# A nanobody against a TfoX N-terminal domain-containing protein

The surface this nanobody covers is a stretch of strands and loops bearing methionines and aromatic rings, with arginines and lysines around them. It belongs to a TfoX N-terminal domain-containing protein from the Terrabacteria group. All structures and binding effects here are computed predictions, not experimental observations.

Target sequence: MPVKPELREQVEAAIMSRGEVTPRNMMGTTAYMVRGRMFAFWVADGLVAKLSDRARQEFLDRKLGALFQGPQGRGFGEWTRLHLEKQDDLPAVLEGAKHAYEYVRGSAEGAPRSKAKRKGRRK

Starting nanobody: EVQLVESGGGLVQPGGSLRLSCTTSTSTVPLFVMGWYRQAPGKQRELVASIFEGGFTWYADSMKGRFTISRDNARNTVFLEMNNLTTEDTAVYYCNAFQFDKGDEMDDYWGQGTQVTVSS

In silico complex, binder last:
């Protein structure tokens, strides 16, 4: 079932309130970036969030999320799908989004800034 | 640097089918999300379908039920199966992909496009 707009709006408001968050359009969906790195994005039936191995396992054990089934053990394999169908799903989705933000932001704190636009020499 | 190469376009009669593919040999890891846009003469480019490395898909409403997107992560290849084609599907189809660079930003890449023409 597609995520209901009112539930999506509540999750997005919480995400956007955390500072340094930039939304980006990604092939028909919104992805949320912090310090140039994506920590969450929408799919039809929920929010996909990048969780640490420990947090991911806790969410799976508590039956609050499912594996997104990315590549084995590479940066894309940390994604967890947090189902969002009804109001009762909100606390888990909000918890996951908060963890993803903190996890990704923390991983970036010591990293060099992005070099997205290097000046090329004219030749 | 990711270079995307489309193939599979061509001329087909109404009601026919085509299979588009898009691949790259320049990336050793799966592209995060791959998909297809199309642009008909005089119209804005529109997203047709996308698929994440995890297998989740998105389709534009007008393509639902007629088009199927799939991917082969080992070969960094995305496919678009197009069935029951009509003249309204005539367009240049562009492959698009997003990939993270080394921990910094998500970059997007575009192919050169492949022409699909549906005509009697």
């Amino acid at each position: 079932m597609p995520v209901k707009p009112e539930l999506r709006e509540q999750v997005e408001a919480a995400i956007m309130s955390r500072g340094e968050v930039t939304p980006r359009n990604m092939m028909g969906t919104t992805a949320y970036m912090v310090r140039g790195r994506m920590f969450a994005f929408w799919v039809a039936d929920g929010l996909v969030a990048k969780l640490s191995d420990r947090a991911r396992q806790e969410f799976l054990d508590r039956k609050l999320g499912a594996l997104f089934q990315g590549p084995q053990g590479r940066g894309f394999g940390e994604w967890t799908r947090l189902h969002l169908e009804k109001q009762d799903d909100l606390p888990a989705v909000l918890e996951g989004a908060k963890h993803a933000y903190e996890y990704v932001r923390g991983s970036a704190e010591g990293a060099p800034r992005s070099k997205a636009k290097r000046k090329g020499r004219r030749k | 640097e990711v270079q995307l190469v489309e193939s599979g376009g061509g001329l087909v009669q109404p009601g026919g089918s085509l299979r588009l593919s898009c691949t790259t040999s320049t990336s050793t890891v799966p592209l995060f999300v791959m998909g297809w846009y199309r642009q008909a003469p005089g119209k804005q480019r529109e997203l047709v379908a996308s698929i994440f490395e995890g297998g989740f898909t998105w389709y534009a409403d007008s393509m639902k039920g007629r088009f199927t997107i799939s991917r082969d992560n080992a070969r960094n290849t995305v496919f678009l199966e197009m069935n029951n084609l009509t003249t309204e599907d005539t367009a240049v189809y562009y492959c698009n992909a997003f990939q993270f660079d080394k921990g910094d930003e998500m970059d997007d890449y575009w192919g050169q496009g492949t022409q699909v023409t549906v005509s009697s």

Numbering runs sequentially along each chain and follows no antibody scheme. Each mutant is built on, and compared with, the template, meaning the best design so far.

## The CDR3 edge

We begin with P30N in CDR1 and D104G in CDR3, and predicted binding worsens. In the template, P30 only grazes the target's F76, and D104 its G36, R37 and P112. The mutant cannot be placed reliably, and such light contacts hardly explain why. Losing a proline and gaining a glycine may make the loops too flexible. Neither swap is kept.

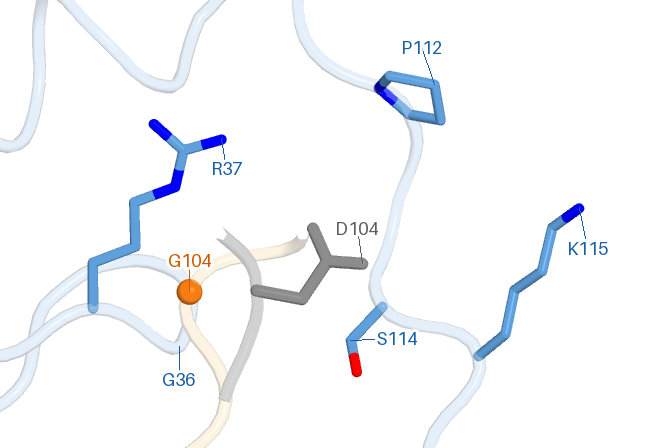
D104G overlaid on the template's pose, with the old side chain gray, the new residue orange and target G36, R37 and P112 blue. In every panel, a dashed line is a polar contact in that particular model; the description keeps to bonds found in a majority of the models.

With L31F and G103S present, the binder's hold is expected to tighten. Position 31 in CDR1 has no lasting contact with either side chain, and S103 keeps the backbone hydrogen bond that glycine makes to the target's R37. The gains lie further along CDR3, where M106 meets target M33 and D108 forms a salt bridge with target R24, although binder F56 leaves target R81. The benefit therefore looks indirect. This mutant becomes the template.

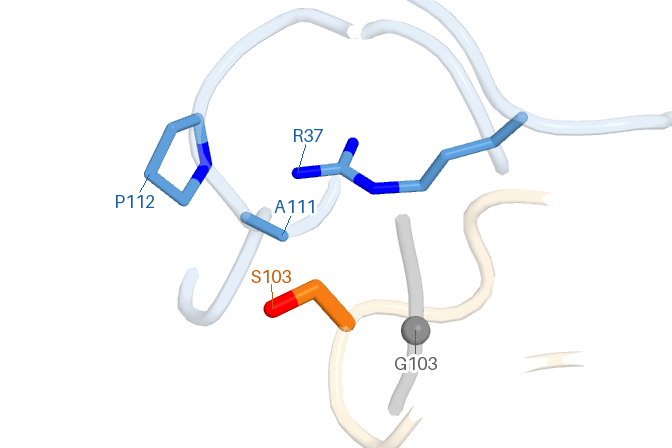
G103S beside target R37, A111 and P112.

When F98Y, S103Q and E105L are introduced into CDR3, the modelled complex is tighter. Y98 stays on the target's M26 and M27, while Q103 keeps the backbone bond and reaches target P112. Position 105 trades a salt bridge with target K117 for packing along G36, R37, S114 and K115. Binder D101 and D107 also engage that K115, and binder S50 bonds to the backbone of target M27, though M106 loses its backbone bond to target R24. Broader packing plausibly outweighs the losses, and all three swaps carry forward.

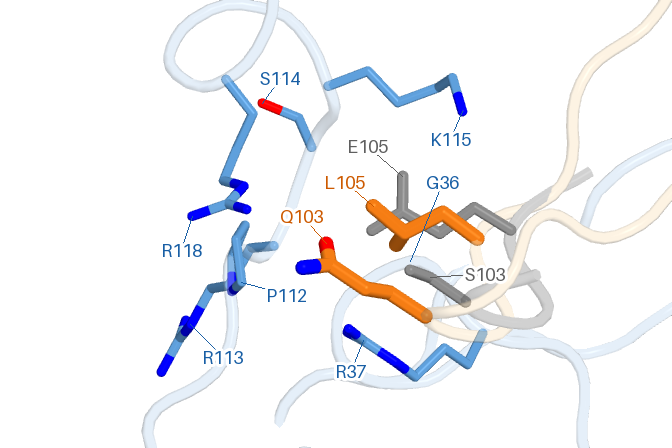
E105L and S103Q among target G36, R37, P112, S114 and K115.

## The hydrophobic patch and its basic rim

Following F32S and S50L, predicted affinity falls sharply against the template. CDR1's F32 normally sits among the target's M26, M38, F41, F76 and W79, and CDR2's S50 bonds to the backbone of target M27. Serine probably leaves that greasy patch unfilled, and a leucine side chain cannot supply the hydrogen bond. No dependable pose emerges, and the pair is dropped.

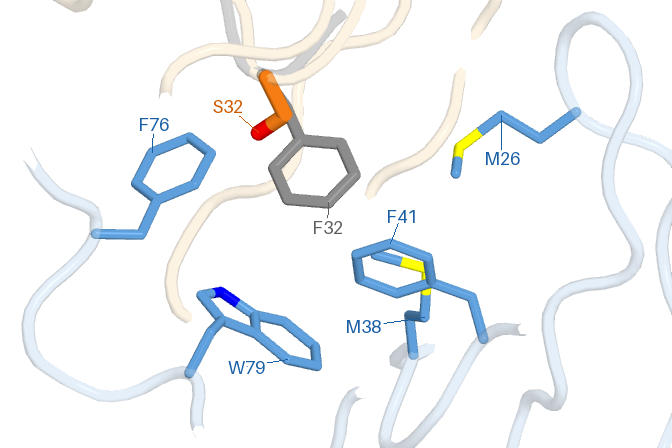
F32S overlaid on the template's pose, with target M26, M38, F41, F76 and W79.

The mutant carrying E53V, L105Y and D107Y is predicted to bind less strongly. V53 in CDR2 still touches target F76, and Y105 hydrogen-bonds to target R113 but leaves S114 and K115. The pose shifts, giving CDR2 new contacts with target G28 and T29, while target K115 loses its salt bridges to binder positions 101 and 107. That lost charge pairing may be the cost, and the template stands.

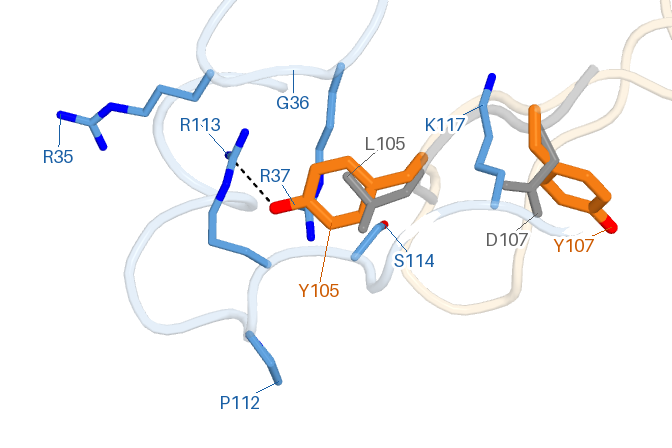
L105Y and D107Y near target G36, R37, R113 and K117.

Next come F32I, N96L and D107N, and computed binding worsens greatly. I32 retains the target's F41 and F76 but loses M26, M38 and W79. L96 in CDR3 still rests on target M27, whereas N107 lets go of target K115, as does binder D101. Both patch and rim suffer, so no single swap can be blamed, and none is retained.

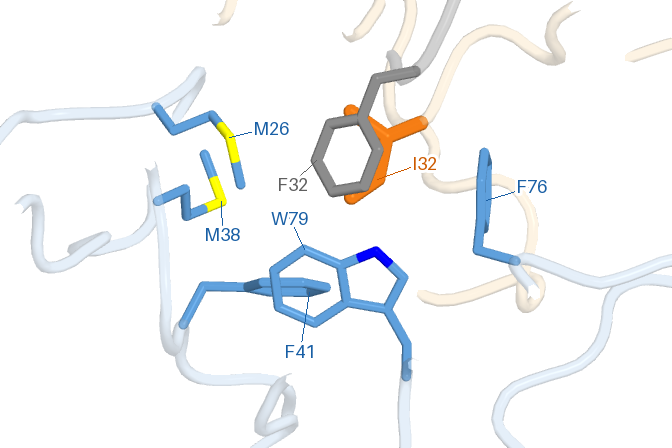
F32I with target M26, M38, F41, F76 and W79.

With D101R alone in place, the binder's grip is predicted to loosen. The aspartate pairs with target K115, while the arginine merely brushes S114, and binder L105 and D107 also stop packing against the lysine. A positive charge seems unwelcome beside this basic loop, so D101 stays.

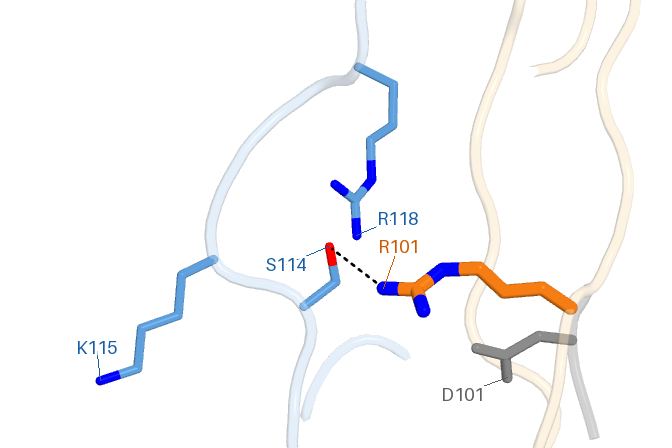
D101R near target S114, K115 and R118.

## The CDR2 flank

When G35Y, F56W and N96Y go in together, the modelled complex is much weaker. In the template, G35 and N96 both lie by target M27, the glycine only just touching, and F56 leans on target F68 and R81. Every swap adds bulk, so crowding is a reasonable guess, but there is no trustworthy pose to check it against. All three are discarded.

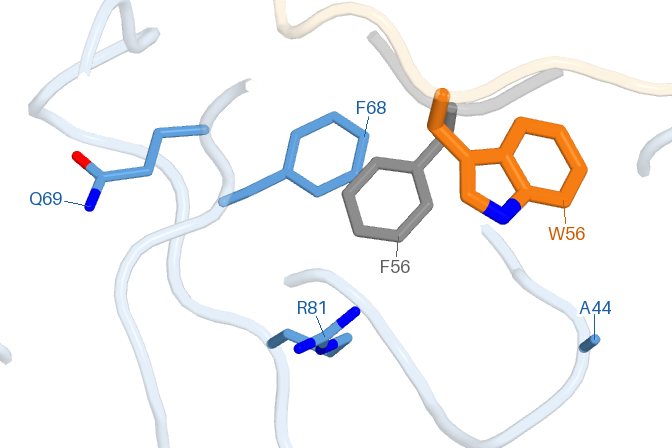
F56W overlaid on the template's pose, beside target F68 and R81.

After G54D and W58K, both in CDR2, computed affinity decreases. G54 skims the target's loop from Q69 to P71, whereas D54 bonds to the backbone of its G70 and touches F76. K58 keeps the tryptophan's contact with target G28 and adds a hydrogen bond to its backbone. Elsewhere, binder Y37 gains target M27 and binder M106 loses target M26. These mostly added contacts do not explain the decline, and the template is unchanged.

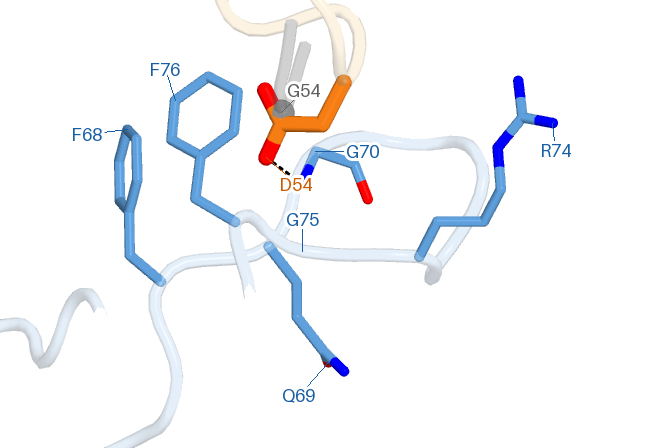
G54D with target Q69, G70 and F76.

The mutant with G54D alone is expected to bind far less strongly. Here the aspartate lies against target F68 and Q69 without the hydrogen bond. Perhaps the turn needs glycine's backbone freedom, or a carboxylate is costly to bury. The comparison suggests that W58K softens the damage in the previous mutant. G54 remains.

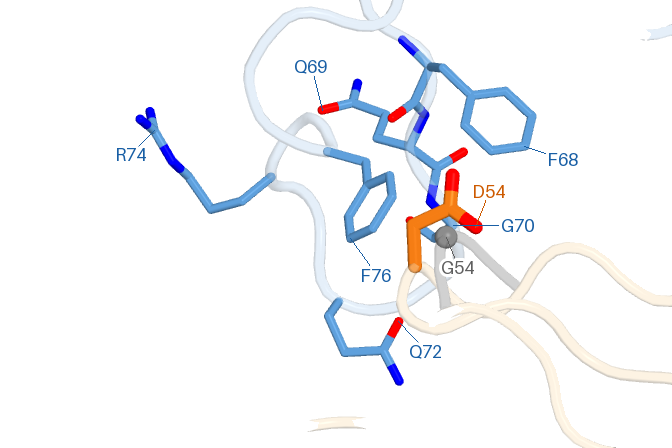
G54D with target F68, Q69 and G70.

## Around the target's methionines

Turning to F32D, we find predicted binding much worse. The ring that lies among target M26, M38, F41, F76 and W79 gives way to a short, charged side chain, and the binder finds no convincing placement. Presumably nothing in this patch repays stripping water from a carboxylate. The swap is rejected.

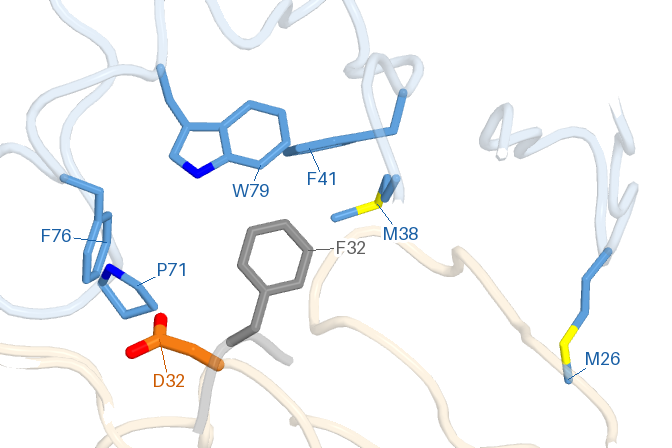
F32D with target M26, M38, F41, F76 and W79.

Given F32L, the binder's hold is expected to tighten. Leucine keeps the target's M26, M38, F41 and F76 and exchanges W79 for F68. Binder P30 settles against target R74 and F76, and binder F100 against F76, while CDR3 gives up target P112 and M33. An aromatic ring is apparently unnecessary, and leucine may fit better than the β-branched isoleucine, although that is seen only alongside other swaps. L32 enters the template.

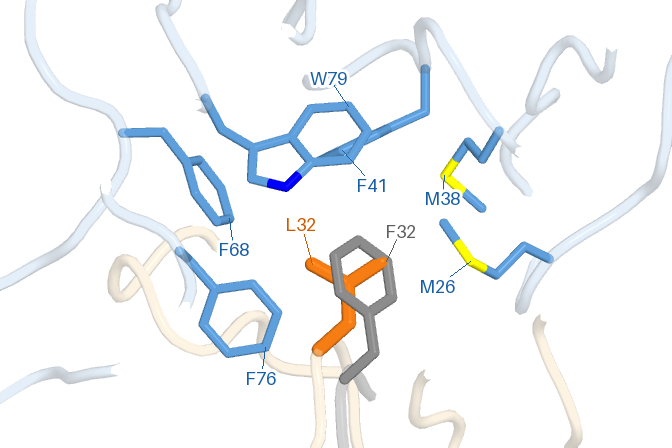
F32L among target M26, M38, F41, F68 and F76.

When V33L is introduced next door, the modelled complex is tighter. Both side chains rest on target M26 and M27, but the longer leucine may fill the space more snugly. The binder's framework N73 also gains a hydrogen bond to the backbone of target P71 and a contact with target G73, suggesting a small adjustment in seating. This swap is kept.

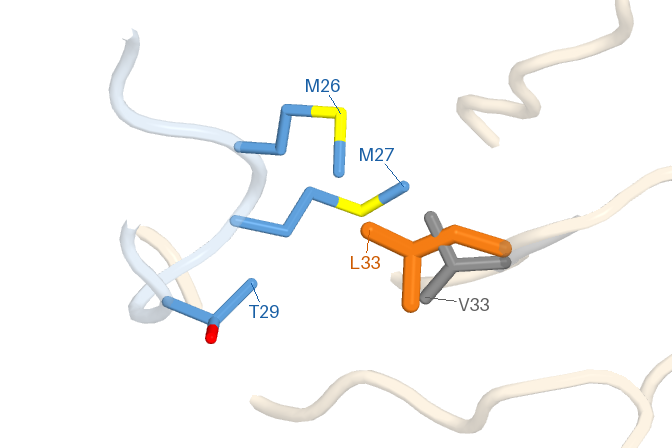
V33L beside target M26, M27 and T29.

Following S50Y, F100Q and D101E, predicted affinity drops steeply. In the template, S50 bonds to the backbone of target M27, F100 covers target M38, F76 and W79, and D101 pairs with target K115. The mutant's pose is uncertain. Glutamate preserves the charge, so bulk at 50 or polarity at 100 seems the likelier trouble, but the effects cannot be separated. None carries forward.

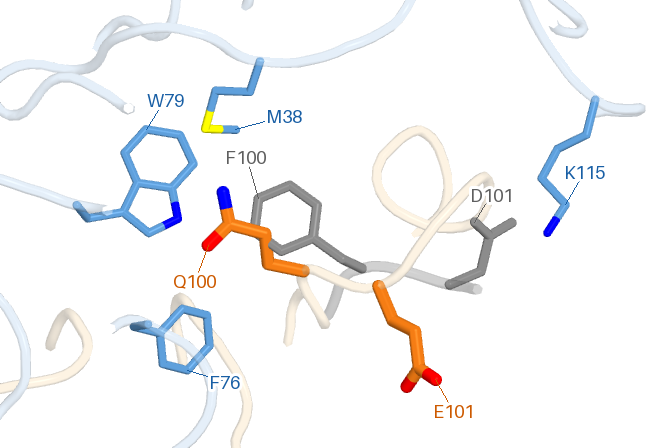
F100Q and D101E overlaid on the template's pose, with target M38, F76, W79 and K115.

The M34W mutant is predicted to bind much less strongly. Either residue scarcely reaches target M27, yet binder P30 loses target R74, and binder L32 loses target F41 and F68. Position 34 usually points into a nanobody's core, where tryptophan could push CDR1 out of shape. The methionine stays.

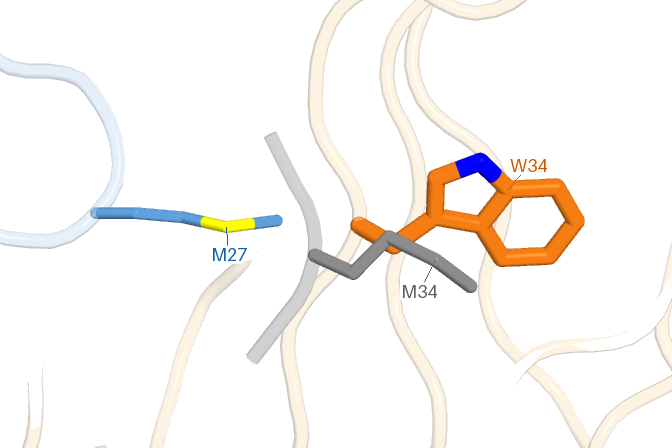
M34W near target M27.

For L33N, computed binding is far worse. Asparagine is close to leucine in size, but it offers a polar amide where leucine lies against target M26 and M27, and the complex has no well-defined arrangement. Taken with the valine result, this suggests that the site favors nonpolar bulk. L33 is retained.

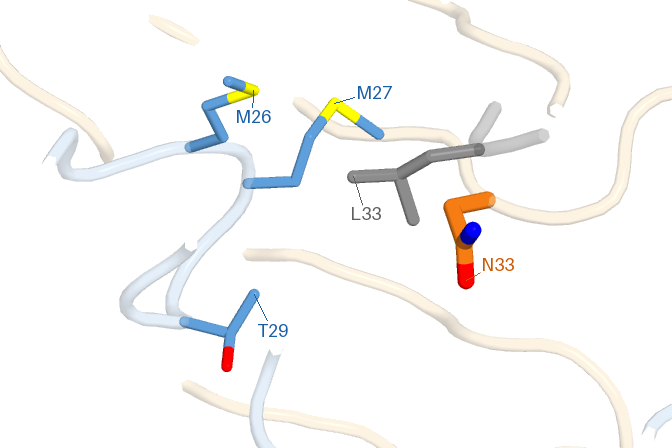
L33N overlaid on the template's pose, with target M26, M27 and T29.

## CDR3 beside the target's K50

With D104N present, the binder's hold is predicted to loosen greatly. In this template D104 forms a salt bridge with target K50. Asparagine still hydrogen-bonds to that lysine, and to the backbone of target M38, but binder L32 loses target M38 and F68, and binder N73 loses its bond to target P71. Neutral hydrogen bonds seem a poor substitute for the charge pair, so the aspartate stays.

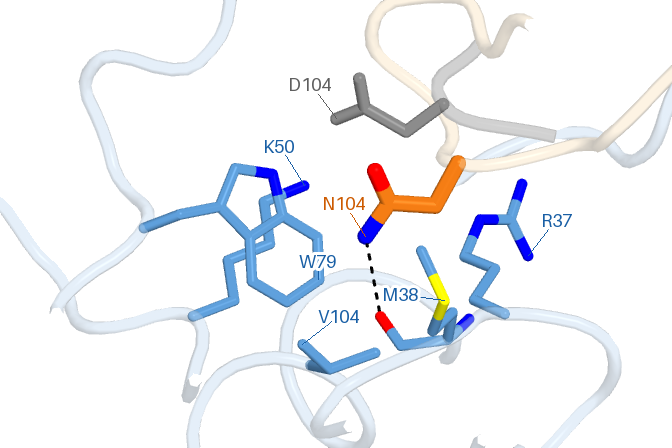
D104N with target R37, M38 and K50.

## The interface as a whole

The best design overall is the template that emerges from V33L. Relative to the start it carries L31F, F32L, V33L, F98Y, G103Q and E105L, and its predicted binding is far better.

Final nanobody: EVQLVESGGGLVQPGGSLRLSCTTSTSTVPFLLMGWYRQAPGKQRELVASIFEGGFTWYADSMKGRFTISRDNARNTVFLEMNNLTTEDTAVYYCNAYQFDKQDLMDDYWGQGTQVTVSS

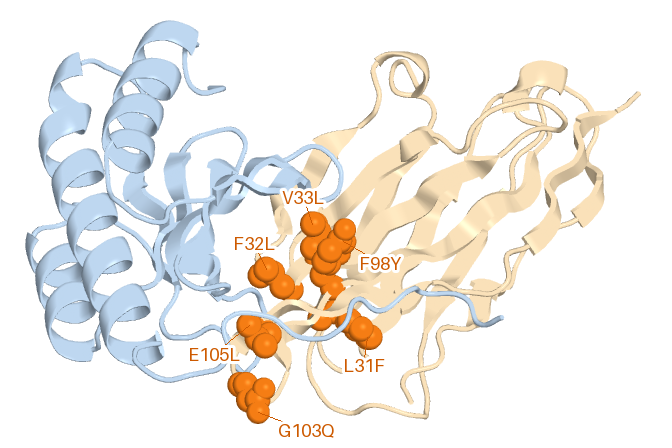
The final complex, with the target pale blue, the binder pale orange and side chains that differ from the start as orange spheres.

The predictions favor a hydrophobic center of well-fitted side chains. The clearest evidence is for leucine at binder position 32, against target M38, F41, F68 and F76, and at 33, against target M26 and M27. The binder's aromatic F52, F56, Y98 and F100 extend that packing, and its small S50 bonds to the target's backbone, though none of these is tested alone.

At the rim, the predictions favor acidic binder residues facing lysines: D104 for target K50, and D101 and, less certainly, D107 for target K115. The binder's L105 packs alongside them, although its benefit is seen only in combination. The predictions argue against polar or charged residues at binder positions 32 and 33, tryptophan at 34, aspartate in place of G54, a positive charge at 101 and loss of the charge at 104. More tentatively, they also discourage large side chains at 35, 50 and 96, around the target's M27.